The problem at this site is to satisfy two kinds of chemistry at once. Its strands present hydrophobic side chains, which favor burial, while the adjoining loops carry aspartates, which are costly to take out of water without a polar partner. The target is a DUF2314 domain-containing protein from Shewanella, possibly a single domain of it, and the binder is a 113-residue nanobody. Nothing here is measured: the structures and the effects on binding all come from computational prediction.

Target sequence: MIALRAGPLKALLRSNAAHSLSVKDTMVEFELESGEQLHAEAPDTFWIPPLDARQSLSSGDIVKLVFRIEEDGEVNVERMWVVVKEATAKGYVGILDNDPYCTDQIQAGLELEFAPKHIIDIYADD

Starting nanobody: DVQLQASGGGSVQAGGSLRLSCVASQNISDFIVMGWYRQVPGSQRERVALILSRTIIYAGSVEGRFTISRDNAKNSIYLQMNNLKPEDSAVYYCRAVDRRSYWGQGTQVTVSS

Here is the predicted structure of the unmutated complex.
Amino acid sequence: MIALRAGPLKALLRSNAAHSLSVKDTMVEFELESGEQLHAEAPDTFWIPPLDARQSLSSGDIVKLVFRIEEDGEVNVERMWVVVKEATAKGYVGILDNDPYCTDQIQAGLELEFAPKHIIDIYADD
Amino acid sequence: DVQLQASGGGSVQAGGSLRLSCVASQNISDFIVMGWYRQVPGSQRERVALILSRTIIYAGSVEGRFTISRDNAKNSIYLQMNNLKPEDSAVYYCRAVDRRSYWGQGTQVTVSS
């Protein structure tokens, strides 16, 4: 189980794959951006689901998170889908469903922790 | 516009099997989610199985008996339904989602005791 640490660009995350490519010359780091903070900074243009919806998810729900990815000094931000595995006392554990465009050092299948504040969208069963 | 064509329904006795097919009019790798839903008259449409880029999600009532799969070369998803029960009787719909949601026409599954 891989735990995501909120923090600066130096945070390291290891893939669920058997091999880490985080060596001295090539290092990939990521953190989740706060959707609540993004909304607060642009309330008229960046909307997120209501808190009660973001707090009431269960296994199998599908959410969108904002990944801030740094590789070799370059920062890319990608919005990616994550499937909720389970609720926790502080939020959720989920599994990344798609590969980022900007790097092959993070792949679908990555397990990560996140909180309701990170959720920017929730998949709807129409 | 995206077209989804569902087929493979029919009548079987309990314990039997059916395989549903859903063919899309475009490359299915373009969709974020595809899946199967079912509806009994007078009830809400319910999720049966979803297939995402990496993840497969089943409703609890079908897990272990149903298998969703994808064939990108045929622009198709499938639902293999084994050990069918009368409560599986419904109209089954396939769905695909990119920025919009697309539904196929249903295919009837009837399971007799």

Numbering runs sequentially along each chain, not by an antibody scheme. At the start, the binder's CDR2 lies across target G60, I62, V83, A108 and G109, with S53, R54 and T55 hydrogen bonding to target D97. In CDR1, I32 touches target W81 and V33 touches target Y123. Framework Y37 and R47, with R95 and V97 of CDR3, engage the target's tail, Y123 to D126.

The first mutant combines S53R and R54H in CDR2 with V97I in CDR3, and predicted affinity falls sharply. Binder S53 and R54 had bonded through their backbones to target D97, R54 also reaching A108 and G109, while V97 lay against Y123. No reliable binding mode emerges. Arginine may crowd the turn at 53, but the substitutions cannot be judged separately.

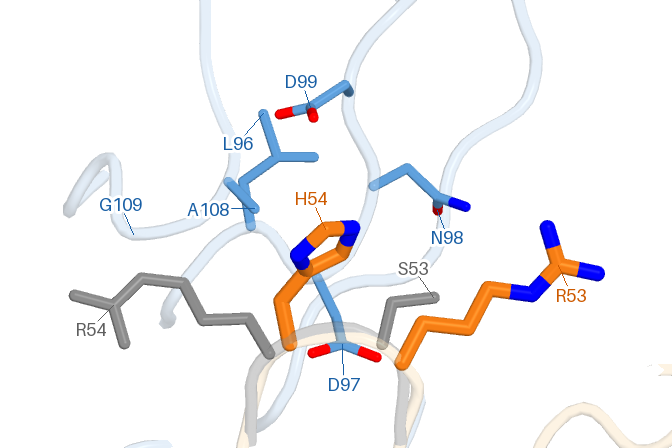
R54H and S53R near target D97, A108 and G109, with old side chains gray, new ones orange and target residues blue. These views use one predicted model apiece and draw its polar contacts as dashes; some don't hold up in repeat predictions, and the text doesn't count them.

V33I, in CDR1, is predicted to improve binding. The valine touched only target Y123, whereas isoleucine also reaches W81, and binder L50 now meets Y123 too. The extra carbon probably fills space between the target's aromatic rings. This mutant becomes the best design so far.

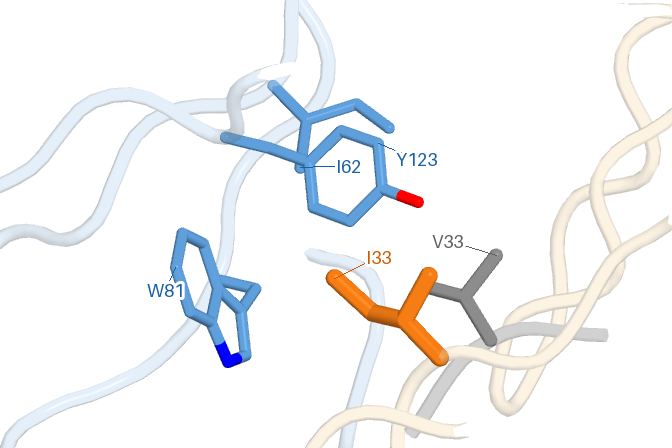
V33I with target I62, W81 and Y123.

L52R, in CDR2, is predicted to destabilize the complex severely. Leucine rested against target I62 and D97, and with arginine the model cannot place the binder with confidence. A nearby aspartate might seem inviting, but the position probably needs a compact fit against I62 that a long, charged side chain cannot give.

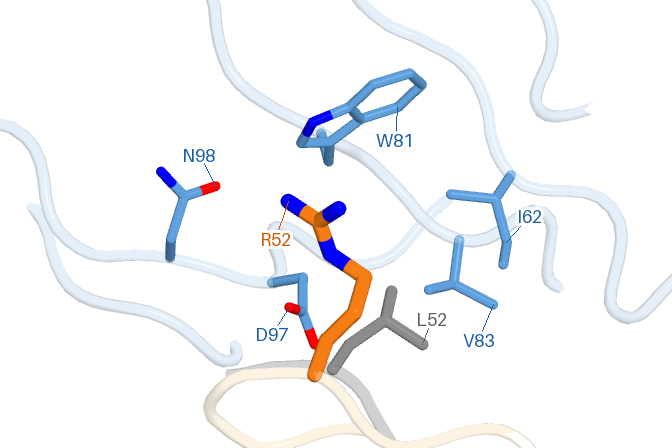
L52R laid onto the earlier design's pose, with target I62, V83 and D97.

With T55G, also in CDR2, predicted affinity drops steeply. Threonine touched target V83 and hydrogen bonded to D97 through both side chain and backbone. Glycine keeps no consistent contact, although binder I57 picks up V83. Since even the backbone bond goes, I suspect that glycine loosens the turn.

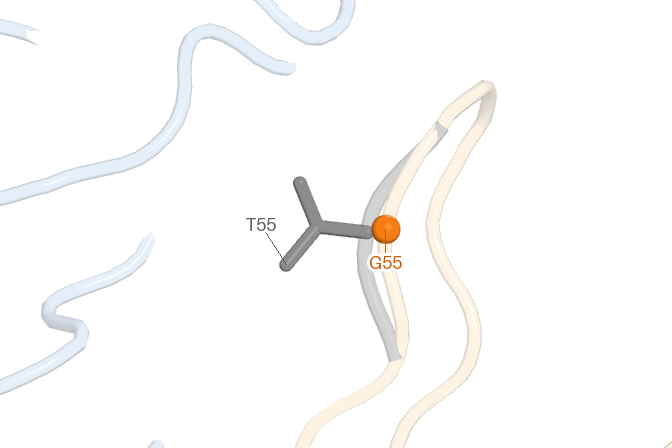
T55G, with the old binder laid onto the new pose and no target residue close enough to draw.

I57L, further along CDR2, leaves predicted affinity about the same. Leucine keeps the isoleucine's contacts with target G60 and I62 and adds V83, while binder R47 bonds to the G60 backbone. This patch seems to accept either isomer, and I57 stays.

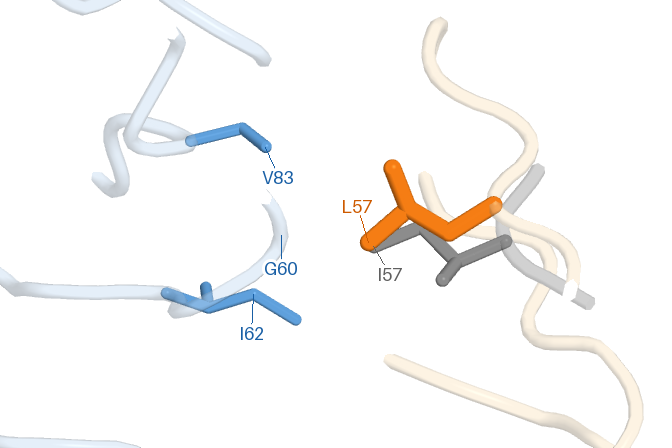
I57L with target G60, I62 and V83.

L50V, at the start of CDR2, has little predicted effect on binding. Valine touches target Y123 as leucine did. Binder F31 gains a backbone hydrogen bond to W81 and contact with N98, but I32 loses W81, so the changes may cancel. L50 is retained.

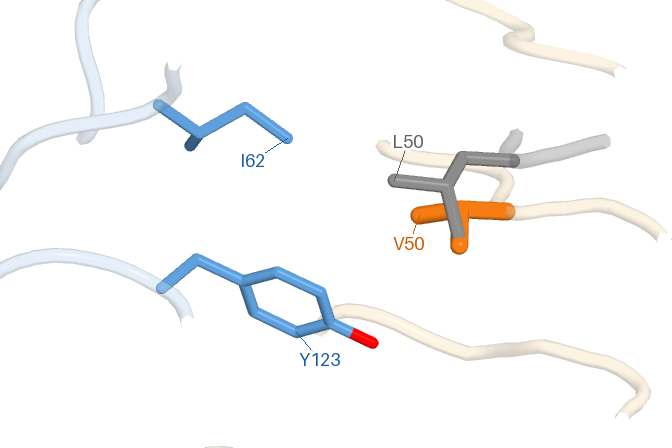
L50V with target I62 and Y123.

At the same position, L50Y is predicted to impair binding greatly. Where leucine met target Y123, tyrosine yields no dependable arrangement of the two proteins. A rigid ring may be too large for a space that leucine or valine can occupy.

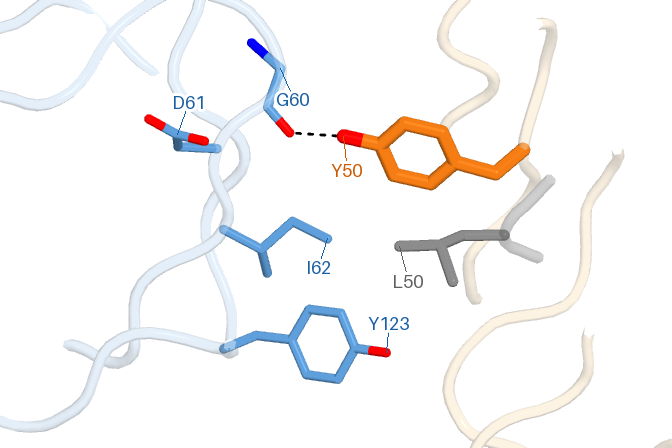
L50Y with target G60, I62 and Y123.

Back in CDR1, I33T sends predicted affinity far down. Threonine still touches target Y123 and even hydrogen bonds to it, but gives up W81. Meanwhile binder Y37 loses its bond to Y123 and L50 its contact there, though I57 gains V83. Threonine is about the size of the original valine, so polarity is the likely culprit: its hydroxyl may disturb how Y123 sits.

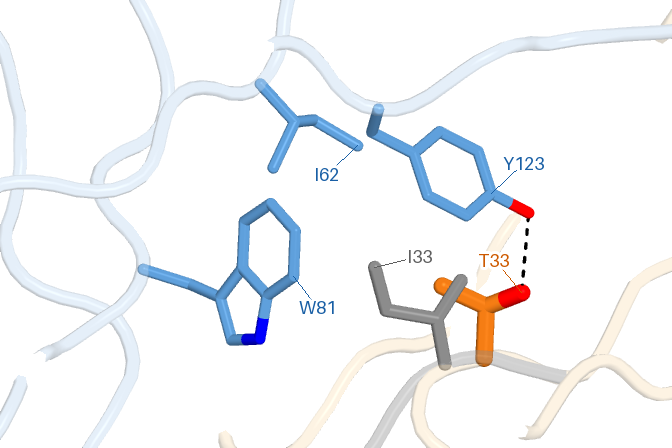
I33T with target I62, W81 and Y123.

The next mutant carries L52A and R54S in CDR2 and R95Q in CDR3, and is predicted to destabilize the complex heavily. Binder L52 had covered target I62 and D97, R54 lay along D97, A108 and G109, and R95 bonded to Y123 and the A124 backbone. The model finds no convincing complex. Hydrophobic surface and positive charge are removed together, so no single substitution can be blamed.

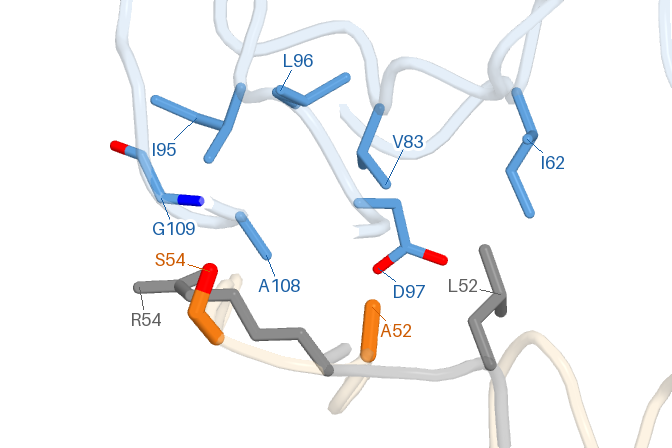
R54S and L52A with target I62, D97, A108 and G109.

L50F, in CDR2, brings a large fall in predicted affinity. The leucine's contact with target Y123 again gives way to an uncertain placement of the binder. Phenylalanine has no hydroxyl, which suggests that the ring itself is also the trouble with tyrosine.

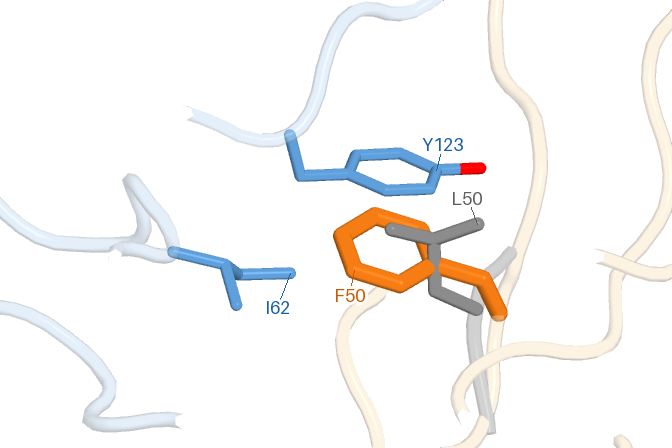
L50F laid onto the earlier design's pose, with target I62 and Y123.

With R54Y, in the CDR2 turn, predicted affinity rises. Tyrosine keeps the backbone bond to target D97 and the contacts with D97, A108 and G109, and adds I95. Binder R47 also bonds to the G60 backbone, and I57 reaches V83. Arginine made no salt bridge here, and a flat ring probably suits the shallow surface of an alanine and a glycine better. This is now the best design so far, carrying I33 and Y54.

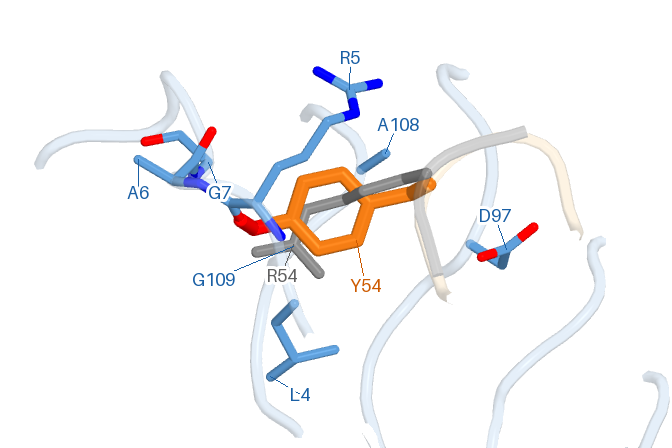
R54Y, with the old binder laid onto the new pose, near target D97, A108 and G109.

Next door, T55R is predicted to impair binding severely. Arginine retains contact with target V83 and the backbone bond to D97, but loses the threonine's side-chain bond and forms no salt bridge. Binder Y54 leaves I95 and G109 and bonds to D99 instead, suggesting that the long side chain displaces its neighbor.

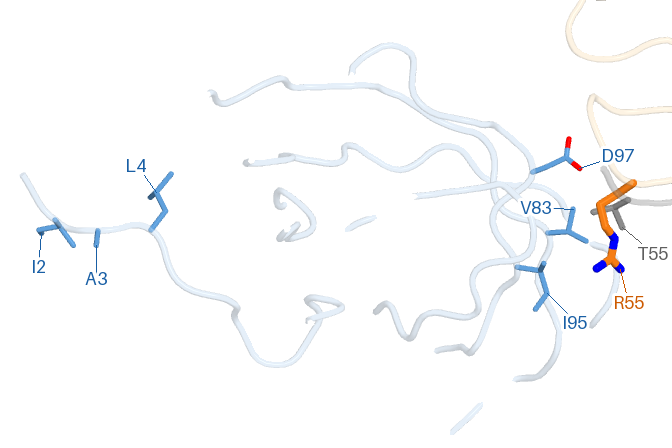
T55R with target V83, I95 and D97.

Together, I32M and I33V in CDR1 and T55S in CDR2 are predicted to stabilize the complex. Methionine keeps target W81 and extends to Y123. Residue 33, which by now touched I62 and Y123 as isoleucine, keeps only Y123 as valine. Serine preserves the hydrogen bonding to D97 but lets go of V83, and binder R95 loses some contact with Y123. Flexible methionine may fit the aromatic pair well, though no mutant isolates its contribution. All three substitutions enter the best design so far.

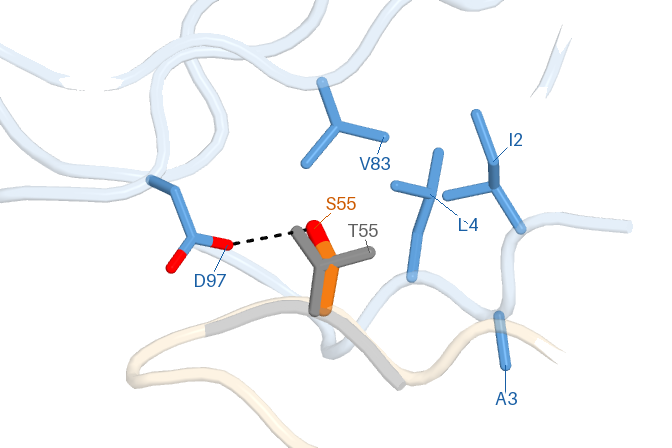
T55S with target V83 and D97.

Y54W, in CDR2, leaves predicted binding essentially unchanged. Tryptophan keeps the backbone bond to target D97 and still covers A108 and G109, but misses I95. The larger ring seems to fit without adding anything, and tyrosine stays.

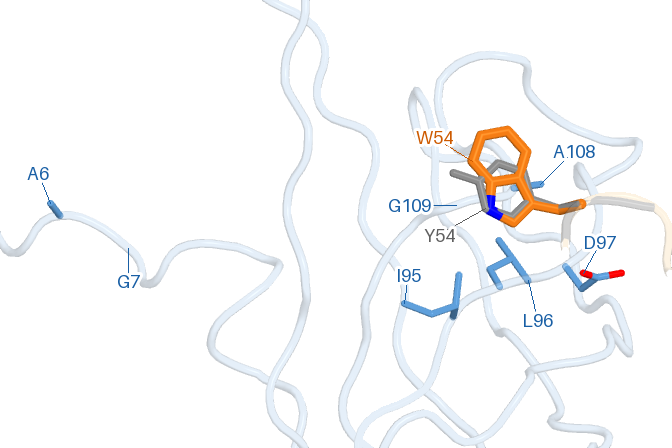
Y54W with target I95, D97, A108 and G109.

With Y54F, predicted affinity holds steady. Phenylalanine reproduces the tyrosine's contacts with target I95, D97, A108 and G109, including the backbone bond. The hydroxyl therefore looks dispensable, with the ring doing the work. The substitution is not carried forward.

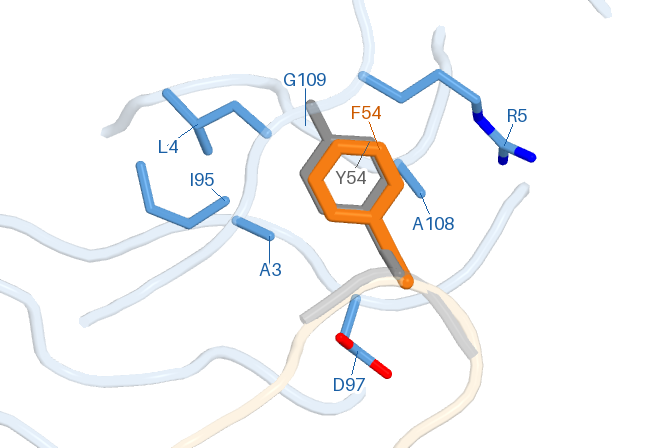
Y54F with target I95, D97, A108 and G109.

S55I, in the same turn, is predicted to be about neutral for binding. Isoleucine gives up the serine's side-chain bond to target D97, keeps the backbone bond, and lies against V83, I95 and D97. Binder S53 draws against D97, while Y54 loses I95. Hydrophobic contact apparently compensates for the hydroxyl, so loss of that bond alone is unlikely to explain the glycine and arginine results. S55 remains.

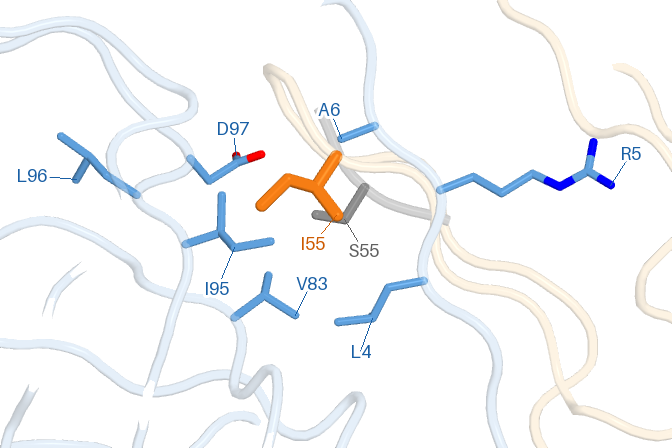
S55I with target V83, I95 and D97.

L52F, in CDR2, is predicted to weaken binding drastically. The leucine's fit against target I62 and D97 is replaced by no trustworthy binding mode. Phenylalanine is hydrophobic, so this result and the arginine one together point to a limit on size or shape.

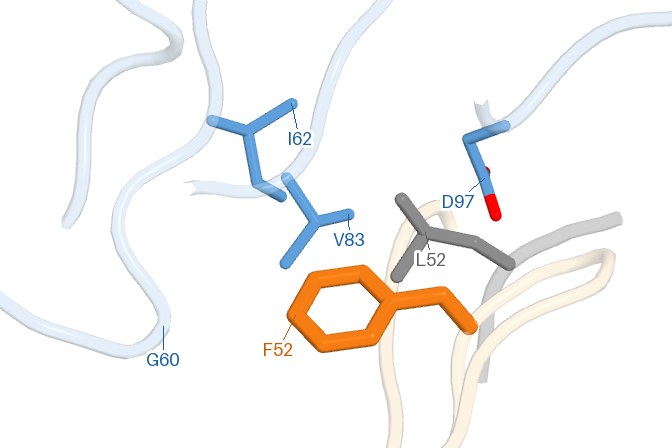
L52F laid onto the earlier design's pose, with target I62, V83 and D97.

L50W, also in CDR2, is predicted to destabilize the complex greatly. Tryptophan touches target I62 and D125 instead of the leucine's partner, Y123. Binder Y37 and R95 lose their bonds to Y123, and R47 loses its salt bridge to D125, which R95 takes up. The bulky ring appears to upset the polar network around the target's tail.

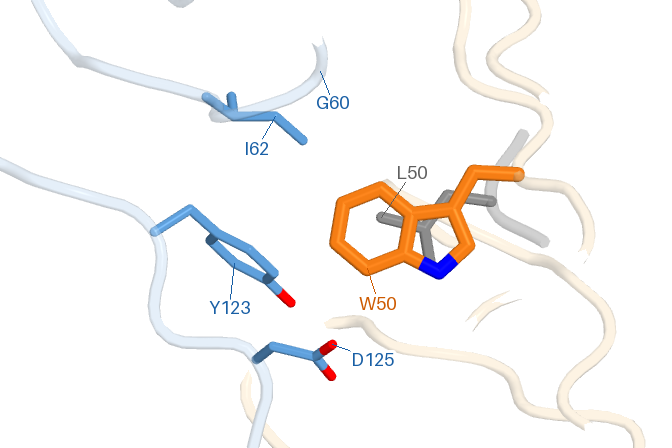
L50W with target I62, Y123 and D125.

The best design overall is the one produced by I32M, I33V and T55S. With residue 33 back to valine, it differs from the start by I32M, R54Y and T55S. Its predicted affinity is much higher than the starting nanobody's, and its interface is modelled with confidence.

Final nanobody: DVQLQASGGGSVQAGGSLRLSCVASQNISDFMVMGWYRQVPGSQRERVALILSYSIIYAGSVEGRFTISRDNAKNSIYLQMNNLKPEDSAVYYCRAVDRRSYWGQGTQVTVSS

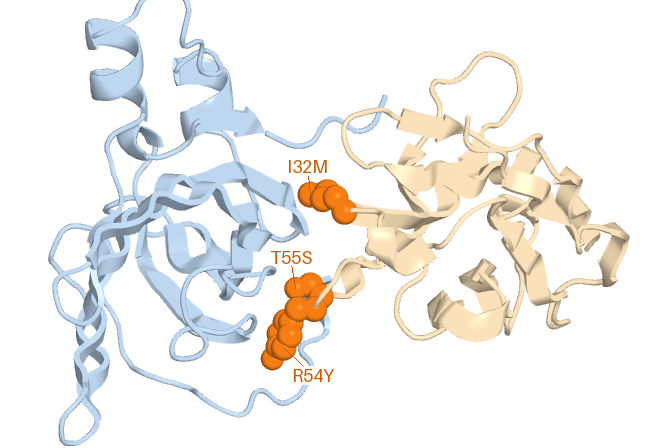
The whole final complex, with the target pale blue, the binder pale orange and side chains that differ from the start as orange spheres.

The predictions favor a binder that holds target D97 and Y123 together. Around D97, they favor a CDR2 turn whose backbone at 53 to 55 hydrogen bonds to the aspartate. Binder position 54 does best with tyrosine, phenylalanine or tryptophan over target A108 and G109. Position 55 accepts a modest side chain, whether serine, threonine or isoleucine. Leucine at 52 and isoleucine or leucine at 57 cover target I62.

Around target Y123 and W81, the predictions favor nonpolar side chains: methionine at binder 32, tested only in combination, valine or isoleucine at 33, and leucine or valine at 50. Binder Y37, R47 and R95 supply hydrogen bonds and a salt bridge to the target's tail and seem worth preserving, though none is varied alone. The substitutions to avoid, on these predictions, are aromatic rings at 50, phenylalanine or arginine at 52, threonine at 33, and glycine or arginine at 55.